Changes to a minibinder for a TY-Chap central domain-containing protein

The target was a TY-Chap central domain-containing protein.

Target sequence: MMEFETEQQKQVFERILPWVYAVFDKASVSVHEDKPLVRITFGSAFVVVNVYPWRDDAVVNVRSYVVTNTEITPDLMFFLLRENDDMRFGAFGIDEENDIFFEYAIVGSTCDQPELKAAVGAVAFTADEYDDQIVERWGGERAIDR

Starting binder sequence: SENRLVQLAQFFFDEEVSQAFKKEVEEKGLTDPREIYELAIKYAKENLGPGLLAMAEFEFERLLKYLERQQ

Structure prediction before any mutation:
Amino acid sequence: MMEFETEQQKQVFERILPWVYAVFDKASVSVHEDKPLVRITFGSAFVVVNVYPWRDDAVVNVRSYVVTNTEITPDLMFFLLRENDDMRFGAFGIDEENDIFFEYAIVGSTCDQPELKAAVGAVAFTADEYDDQIVERWGGERAIDR
Amino acid sequence: SENRLVQLAQFFFDEEVSQAFKKEVEEKGLTDPREIYELAIKYAKENLGPGLLAMAEFEFERLLKYLERQQ
């Protein structure tokens, strides 16, 4: 059963889900059973759209994992920080398991279908651009190979 | 097979615009990333609202620079 923390989170999730199905093949879309989270696969890309509460609104968070199990060295951290300086839309980060992602956040109440589609594409292509390069230099494995 | 810039641009265009863009790329036989980029920017300027256009201009140029480094 889908669980929502706020009404705004619920309203945003229910608004974007039809857009995801309109843009992507149903076979490429997997909705999480309990959370307002959608997984989209296309080609070699893997994108997670997560809607979480934020003030009186919500955030549509679009994330693609880049690499897993890499060695998070100071050199890698500096590289990611410098690459973030060249980004206008989104940024690299690491999660609690030290897996590297690229993520773009959209204000839920003003999100429309073209913006969501563009964000999914931009995030996926950025993750793909960097995955082999990072694995080659710092190890780990591409997130799409997991 | 299909140029990465063409693939990315389709995420910014609705289906009708995307089909027209892809058709023109094929009809002109464009394979050079810079030529494809210039055409993609033309389509973006003609078809996108100002916010999405700003994002497209940035993302298409960034991918172009990446592709040119790979040559």
């Amino acid at each position: 059963m889908m669980e929502f923390e706020t009404e705004q989170q619920k309203q945003v999730f229910e608004r974007i889900l039809p857009w995801v199905y309109a843009v992507f093949d149903k076979a490429s879309v997997s909705v999480h059973e309990d959370k307002p989270l959608v997984r989209i696969t296309f080609g070699s890309a893997f994108v997670v759209v997560n809607v979480y509460p934020w003030r009186d609104d919500a955030v549509v968070n679009v994330r693609s994992y880049v690499v897993t199990n890499t060695e998070i060295t100071p050199d890698l951290m500096f590289f990611l920080l410098r690459e973030n300086d060249d980004m206008r839309f989104g940024a690299f980060g690491i999660d609690e398991e030290n897996d590297i992602f690229f993520e773009y956040a959209i204000v839920g109440s003003t999100c429309d279908q073209p913006e969501l589609k563009a964000a999914v594409g931009a995030v996926a292509f950025t993750a793909d651009e960097y995955d082999d390069q990072i694995v080659e230099r710092w190890g780990g494995e591409r997130a799409i190979d997991r | 097979s299909e140029n990465r810039l063409v693939q990315l641009a389709q995420f910014f265009f609705d289906e009708e615009v995307s089909q027209a863009f892809k058709k023109e790329v094929e009809e002109k036989g464009l394979t050079d990333p810079r030529e494809i980029y210039e055409l993609a920017i033309k389509y973006a300027k003609e078809n996108l609202g100002p916010g999405l256009l700003a994002m497209a201009e940035f993302e298409f140029e960034r991918l172009l620079k990446y592709l040119e480094r790979q040559q």

All structures here were computed, and every statement about binding is a prediction drawn from a modeled interface, not a measurement.

1. The R4S/L63A variant matched the starting design in silico. In the binder's first helix, Arg4 had rested against target Phe125 and formed a salt bridge with Asp128; serine kept only the Phe125 contact. Position 63, in the fourth helix, merely grazed the target as either leucine or alanine. The salt bridge appeared dispensable, but neither change was kept.

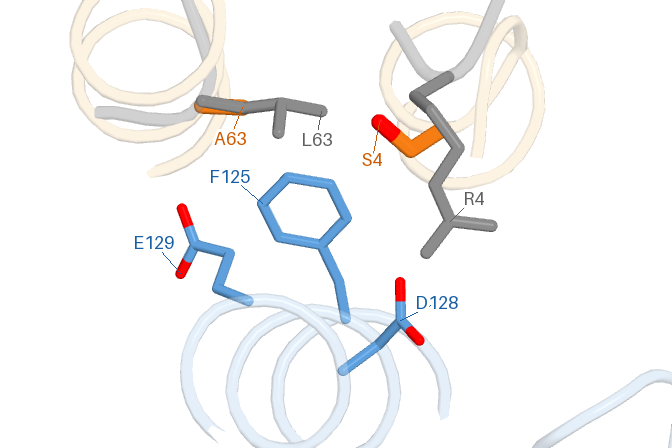
R4S/L63A near target Phe125, Asp128 and Glu129, with old side chains in gray, new ones in orange and target residues in blue. Each close-up shows one of several predicted models, with close polar atoms joined by dashes; some don't hold up in repeat predictions, and the text doesn't count them.

2. F13W/M55V underperformed the starting design in silico. Binder loop residue 13 kept its backbone hydrogen bond to target Lys117. In the fourth helix, however, Met55 had reached target Phe89, Tyr104 and Ala118, whereas the shorter valine reached only Phe89. That lost packing was the likelier cause, although the pairing left this uncertain.

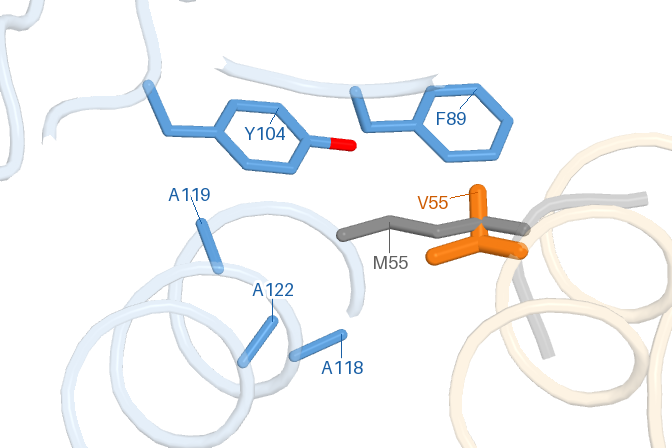
M55V with target Phe89, Tyr104 and Ala118.

3. With L8F/F58Q, performance in silico stayed level. In the first helix, Phe8 retained leucine's contacts with target Gly121 and Phe125 and added Ala122, which binder Glu59 stopped touching. In the fourth, Gln58 stayed against target Arg88 and Phe89 but gave up Met87. A gain may have offset a loss, or both changes may have mattered little.

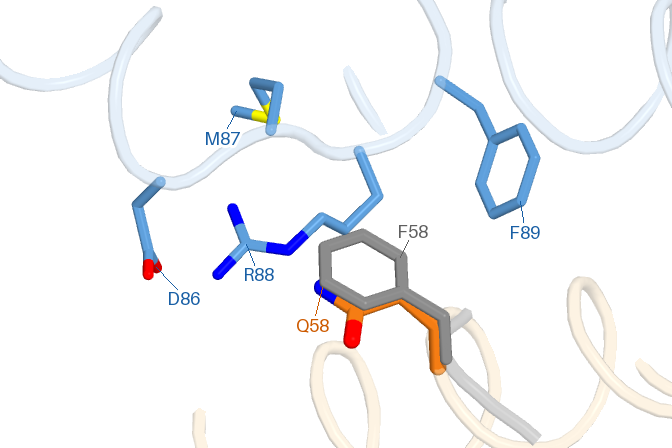
F58Q beside target Met87, Arg88 and Phe89.

4. The single change Q7D underperformed in silico. Like glutamine, aspartate at this first-helix position lay against target Phe125, while binder Leu52 lost contact with target Pro114. A short, charged side chain plausibly made a poorer neighbor for an aromatic ring, particularly on a target rich in acidic residues.

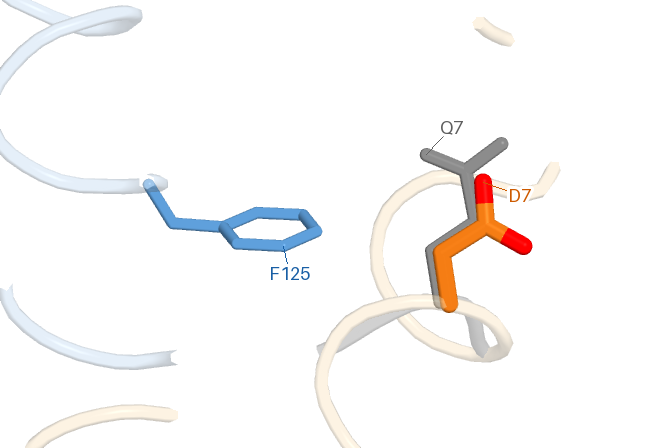
Q7D next to target Phe125.

5. L52M/E59K, both in the fourth helix, also underperformed in silico. Met52 touched target Pro114 as leucine had, and Lys59 kept the contact with Ala122 while adding a hydrogen bond to Thr126. Binder Arg62 lost its own bond to Thr126 and its salt bridge with Glu129, turning to target Tyr130. Lysine may have displaced the arginine, though neither change could be blamed separately. The starting design remained the best so far.

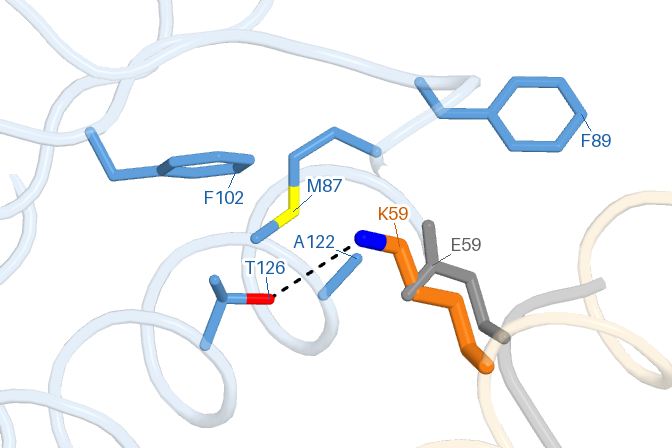
E59K among target Phe89, Ala122 and Thr126.

6. F12V underperformed by a wide margin in silico. Phe12, in the first helix, had covered target Ala118, and with valine the binder could not be placed reliably on the target. Alanine's small side chain leaves room for a broad ring, and valine probably could not fill that space. Its branching close to the backbone also suits helices poorly.

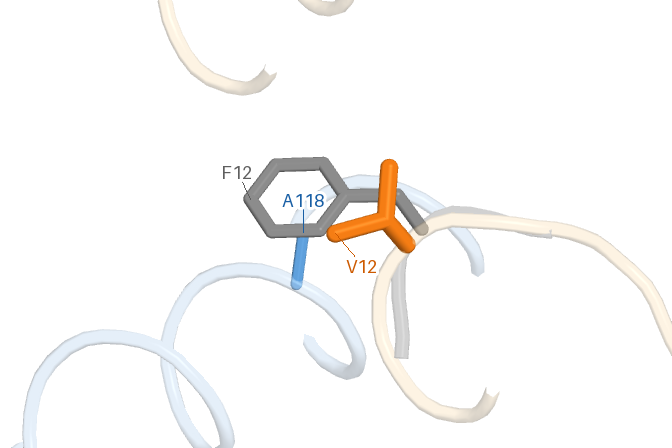
F12V at target Ala118.

7. G49R/E59L outperformed the starting design in silico. Gly49, in a binder loop, had made no lasting contact, whereas arginine formed a salt bridge with target Asp112. Leu59 touched target Ala122 as glutamate had, but without bringing a charge to a largely nonpolar patch. Binder Phe11 also gained a contact with target Val120. Either change could have supplied the benefit, and both were carried forward in the best design so far.

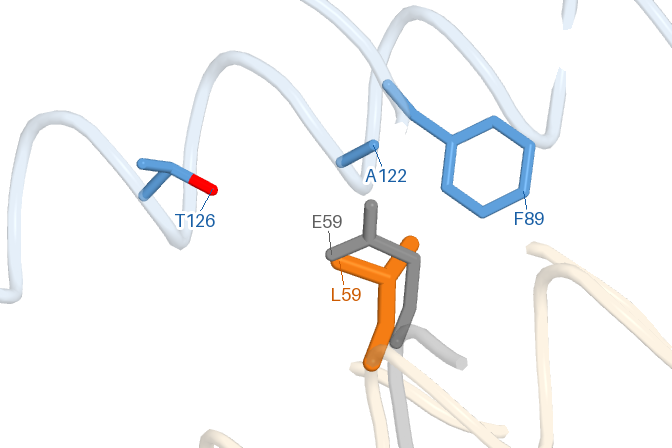
E59L with target Phe89, Ala122 and Thr126.

8. Made alone on this new background, M55V heavily underperformed in silico. Methionine had extended to target Phe89, Tyr104 and Ala118; with valine, no dependable binding arrangement emerged. This suggested that the site needed a long, flexible, nonpolar side chain. The contacts did not explain why the penalty was greater than in variant 2.

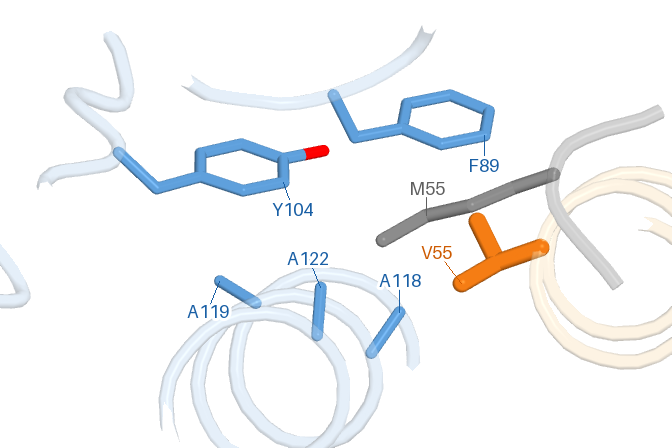
M55V facing target Phe89, Tyr104 and Ala118.

9. L59F outperformed the best design so far in silico. Phenylalanine retained the contact with target Ala122 and extended to Phe89, probably filling the nonpolar patch more completely and adding ring-to-ring packing. Binder Leu8 touched target Gly121, while Arg62 lost its salt bridge with Glu129, apparently an affordable trade. The design carrying Arg49 and Phe59 became the best so far.

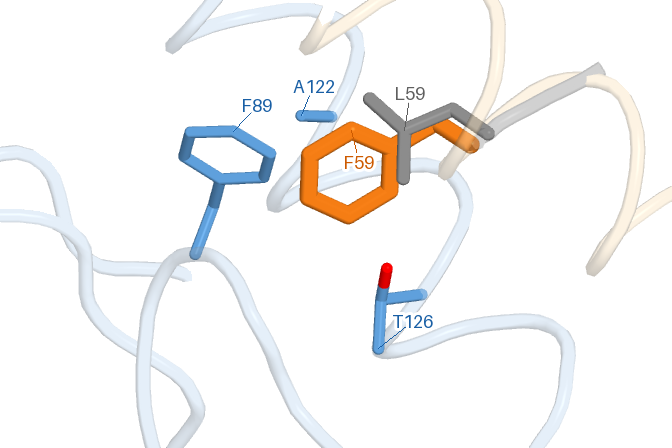
L59F near target Phe89, Ala122 and Thr126.

10. The pair L52R/L63Y underperformed in silico. Arg52 stayed against target Pro114 and formed a salt bridge with Asp112. Tyr63 exchanged leucine's contact with Glu129 for one with Phe125 and a hydrogen bond to Asp128. Binder Arg62 and Arg69 both paired with Glu129, while Leu8 left Gly121. The added polar contacts may not have repaid the cost of shedding water, but the responsible change was not identified.

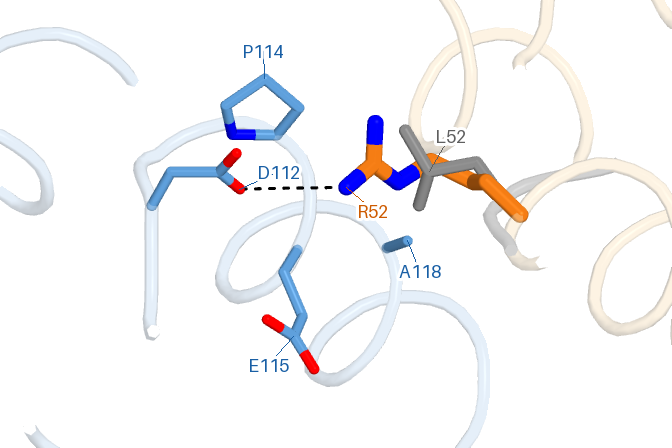
L52R with target Asp112, Pro114 and Glu115.

11. F13L made no appreciable difference in silico. This loop residue bonded to target Lys117 through its backbone, which leucine supplied as well as phenylalanine did. The aromatic ring therefore seemed unimportant to recognition, and the change was not kept.

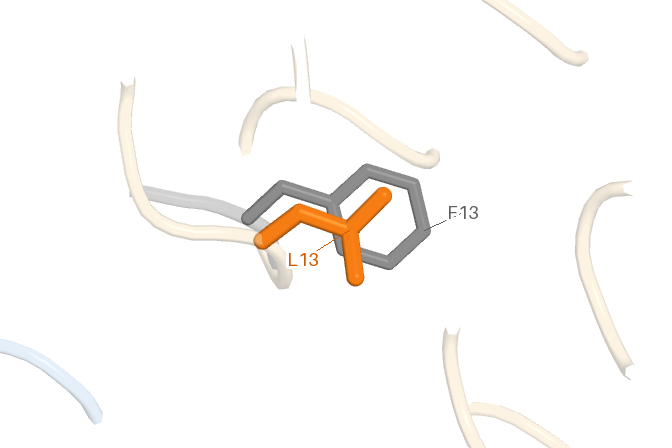
F13L, with no target residue close enough to be drawn.

12. E2D/N3F performed on a par with the best design so far in silico. Both positions lay in the loop at the binder's amino terminus and made no persistent target contact before or after. Even a large hydrophobic ring evidently added nothing without a surface to meet.

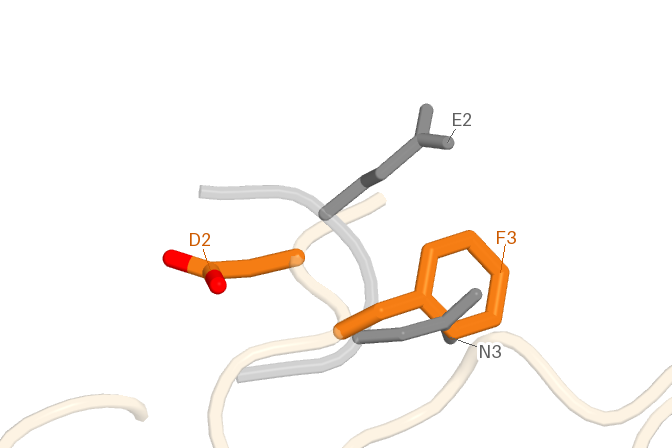
E2D/N3F, with no target residue near enough to show.

13. In silico, F59W underperformed the best design so far. Tryptophan kept phenylalanine's contacts with target Phe89 and Ala122 and also reached Met87, Phe102 and Thr126. Binder Arg62 regained its salt bridge with Glu129, while Leu63 lost touch with that residue. The larger ring may have crowded the site, so that wider contact did not mean a better fit.

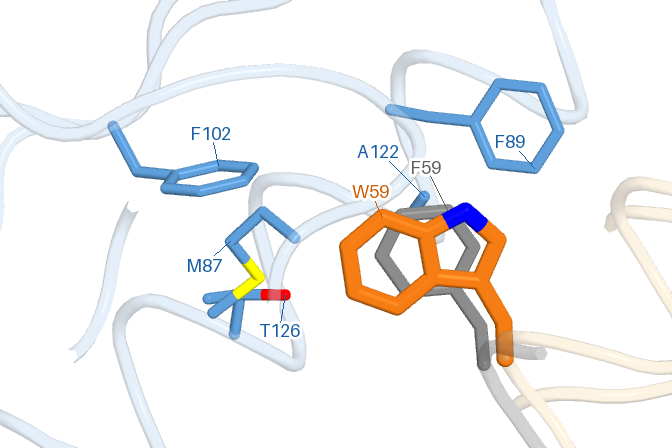
F59W among target Met87, Phe89, Phe102, Ala122 and Thr126.

14. F12G underperformed severely in silico. Glycine made no stable contact where phenylalanine had covered target Ala118. Binder Arg4 and Leu63 also lost their packing against target Phe125 and Glu129, respectively, although Arg62 paired with Glu129. Together with F12V, this pointed to a need for bulk at position 12, and glycine may also have loosened the helix.

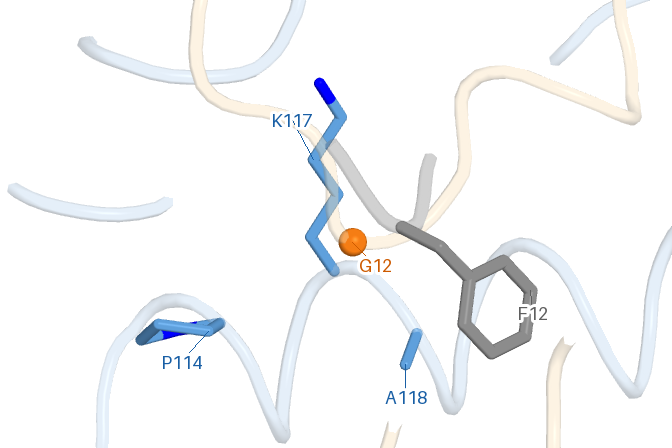
F12G near target Pro114, Lys117 and Ala118.

15. The E2D/L63A variant held even in silico. Binder residue 2 remained out of contact, and Ala63 only brushed target Glu129, against which leucine had rested. Binder Arg4 gained a salt bridge with Glu129, packing against Asp128 and a hydrogen bond to the Phe125 backbone, while Leu8 left Gly121. This edge of the interface seemed able to rearrange at little cost.

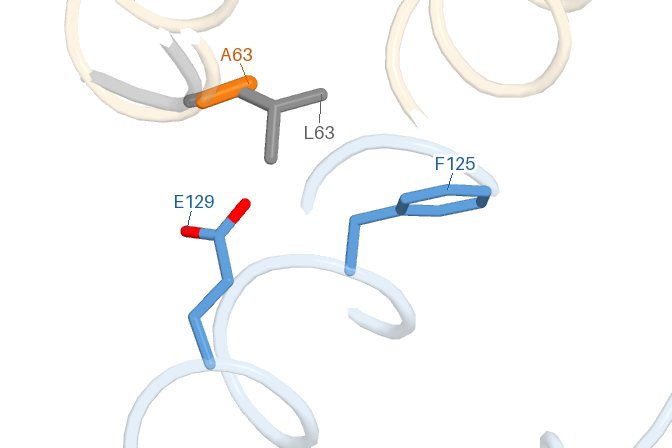
L63A beside target Phe125 and Glu129.

16. M55W/F59L underperformed in silico. Trp55 kept methionine's contacts with target Phe89, Tyr104 and Ala118 and added Ala119 and Ala122, but Leu59 no longer reached Phe89. Binder Arg62 shifted from target Met87 and Tyr130 to Thr126 and Glu129. Because this variant undid the gain of variant 9, tryptophan was not necessarily harmful; it simply did not make up for losing Phe59.

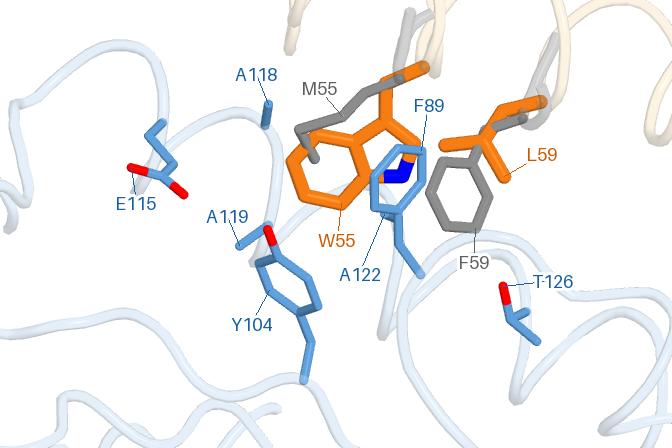
M55W/F59L with target Phe89, Tyr104, Ala118, Ala119 and Ala122.

17. On its own, F59K underperformed in silico. Lysine still touched target Ala122, but replaced the ring's packing against Phe89 with hydrogen bonds to that residue's backbone and to Thr126. Partly burying a charge was probably a poor exchange for aromatic contact, a reading consistent with variant 5.

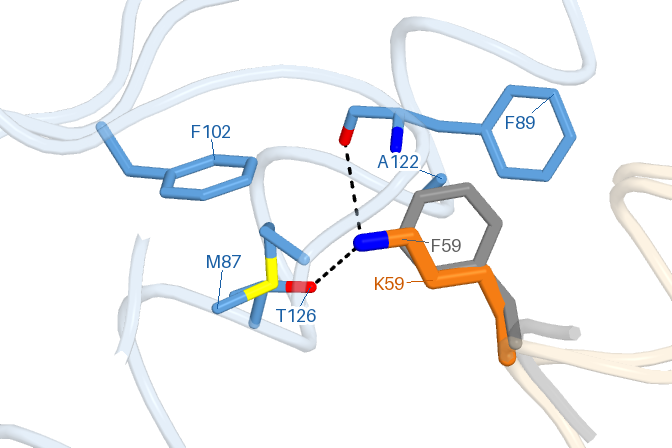
F59K near target Phe89, Ala122 and Thr126.

18. E2D alone left performance in silico essentially unchanged. Neither acidic side chain engaged the target from the binder's terminal loop, so shortening it had no evident consequence.

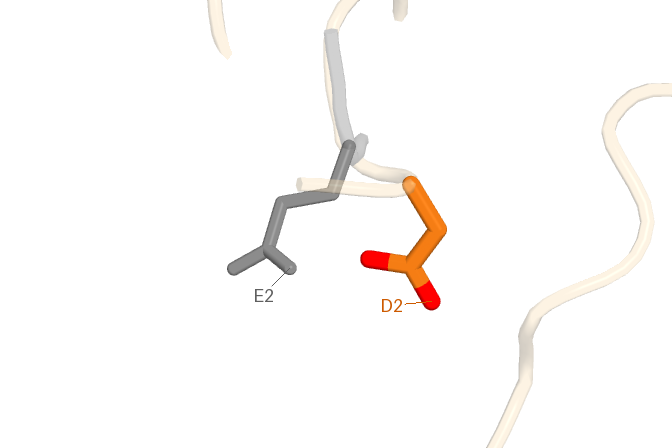
E2D, with no target residue close enough to appear.

19. L63A alone was likewise neutral in silico. Alanine gave up leucine's contact with target Glu129, and binder Leu8 lost Gly121. Meanwhile, binder Arg62 paired with Glu129 and Arg4 bonded to the Phe125 backbone. As in variants 1 and 15, Leu63 appeared to contribute little, and the change was not adopted.

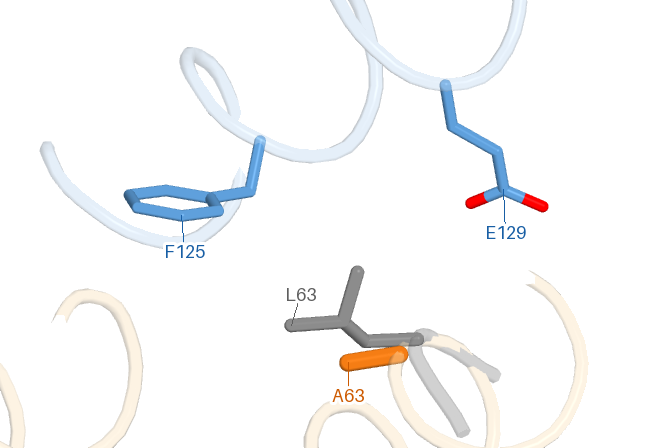
L63A with target Phe125 and Glu129.

The best design overall was variant 9, which differed from the start by G49R/E59F. It outperformed the starting design in silico, and its interface was predicted with confidence.

Final binder sequence: SENRLVQLAQFFFDEEVSQAFKKEVEEKGLTDPREIYELAIKYAKENLRPGLLAMAEFFFERLLKYLERQQ

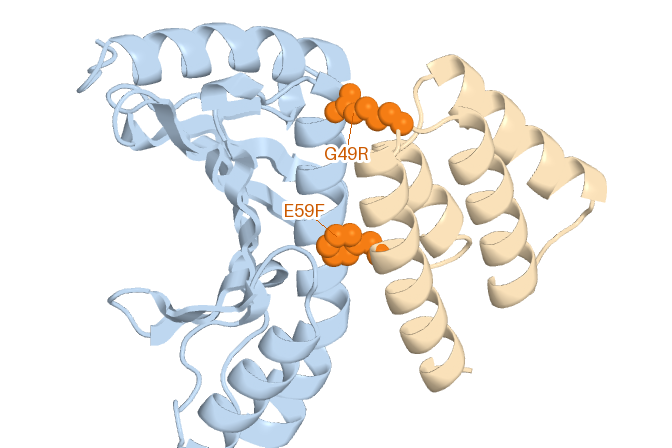
The final complex, with the target in pale blue, the binder in pale orange and the side chains that differ from the start as orange spheres.

The predictions favored a binder that covered the target's nonpolar surface with side chains of well-matched size. The clearest preferences were a large ring at binder position 12 over target Ala118, a long hydrophobic residue such as methionine at 55 against Phe89, Tyr104 and Ala118, and phenylalanine at 59 between Phe89 and Ala122. Binder Phe11 lay against target Phe24, Phe42 and Phe125, but its importance was never tested. Arg49 offered a salt bridge to target Asp112, although its benefit was not isolated. Binder positions 2, 3 and 4 tolerated the changes tried, as did 13 with leucine and 63 with alanine.

The predictions argued against small residues at 12, valine at 55, aspartate at 7, and lysine or tryptophan in place of Phe59. Added salt bridges and hydrogen bonds were no guarantee of stronger predicted binding, which appeared to depend more on a close nonpolar fit.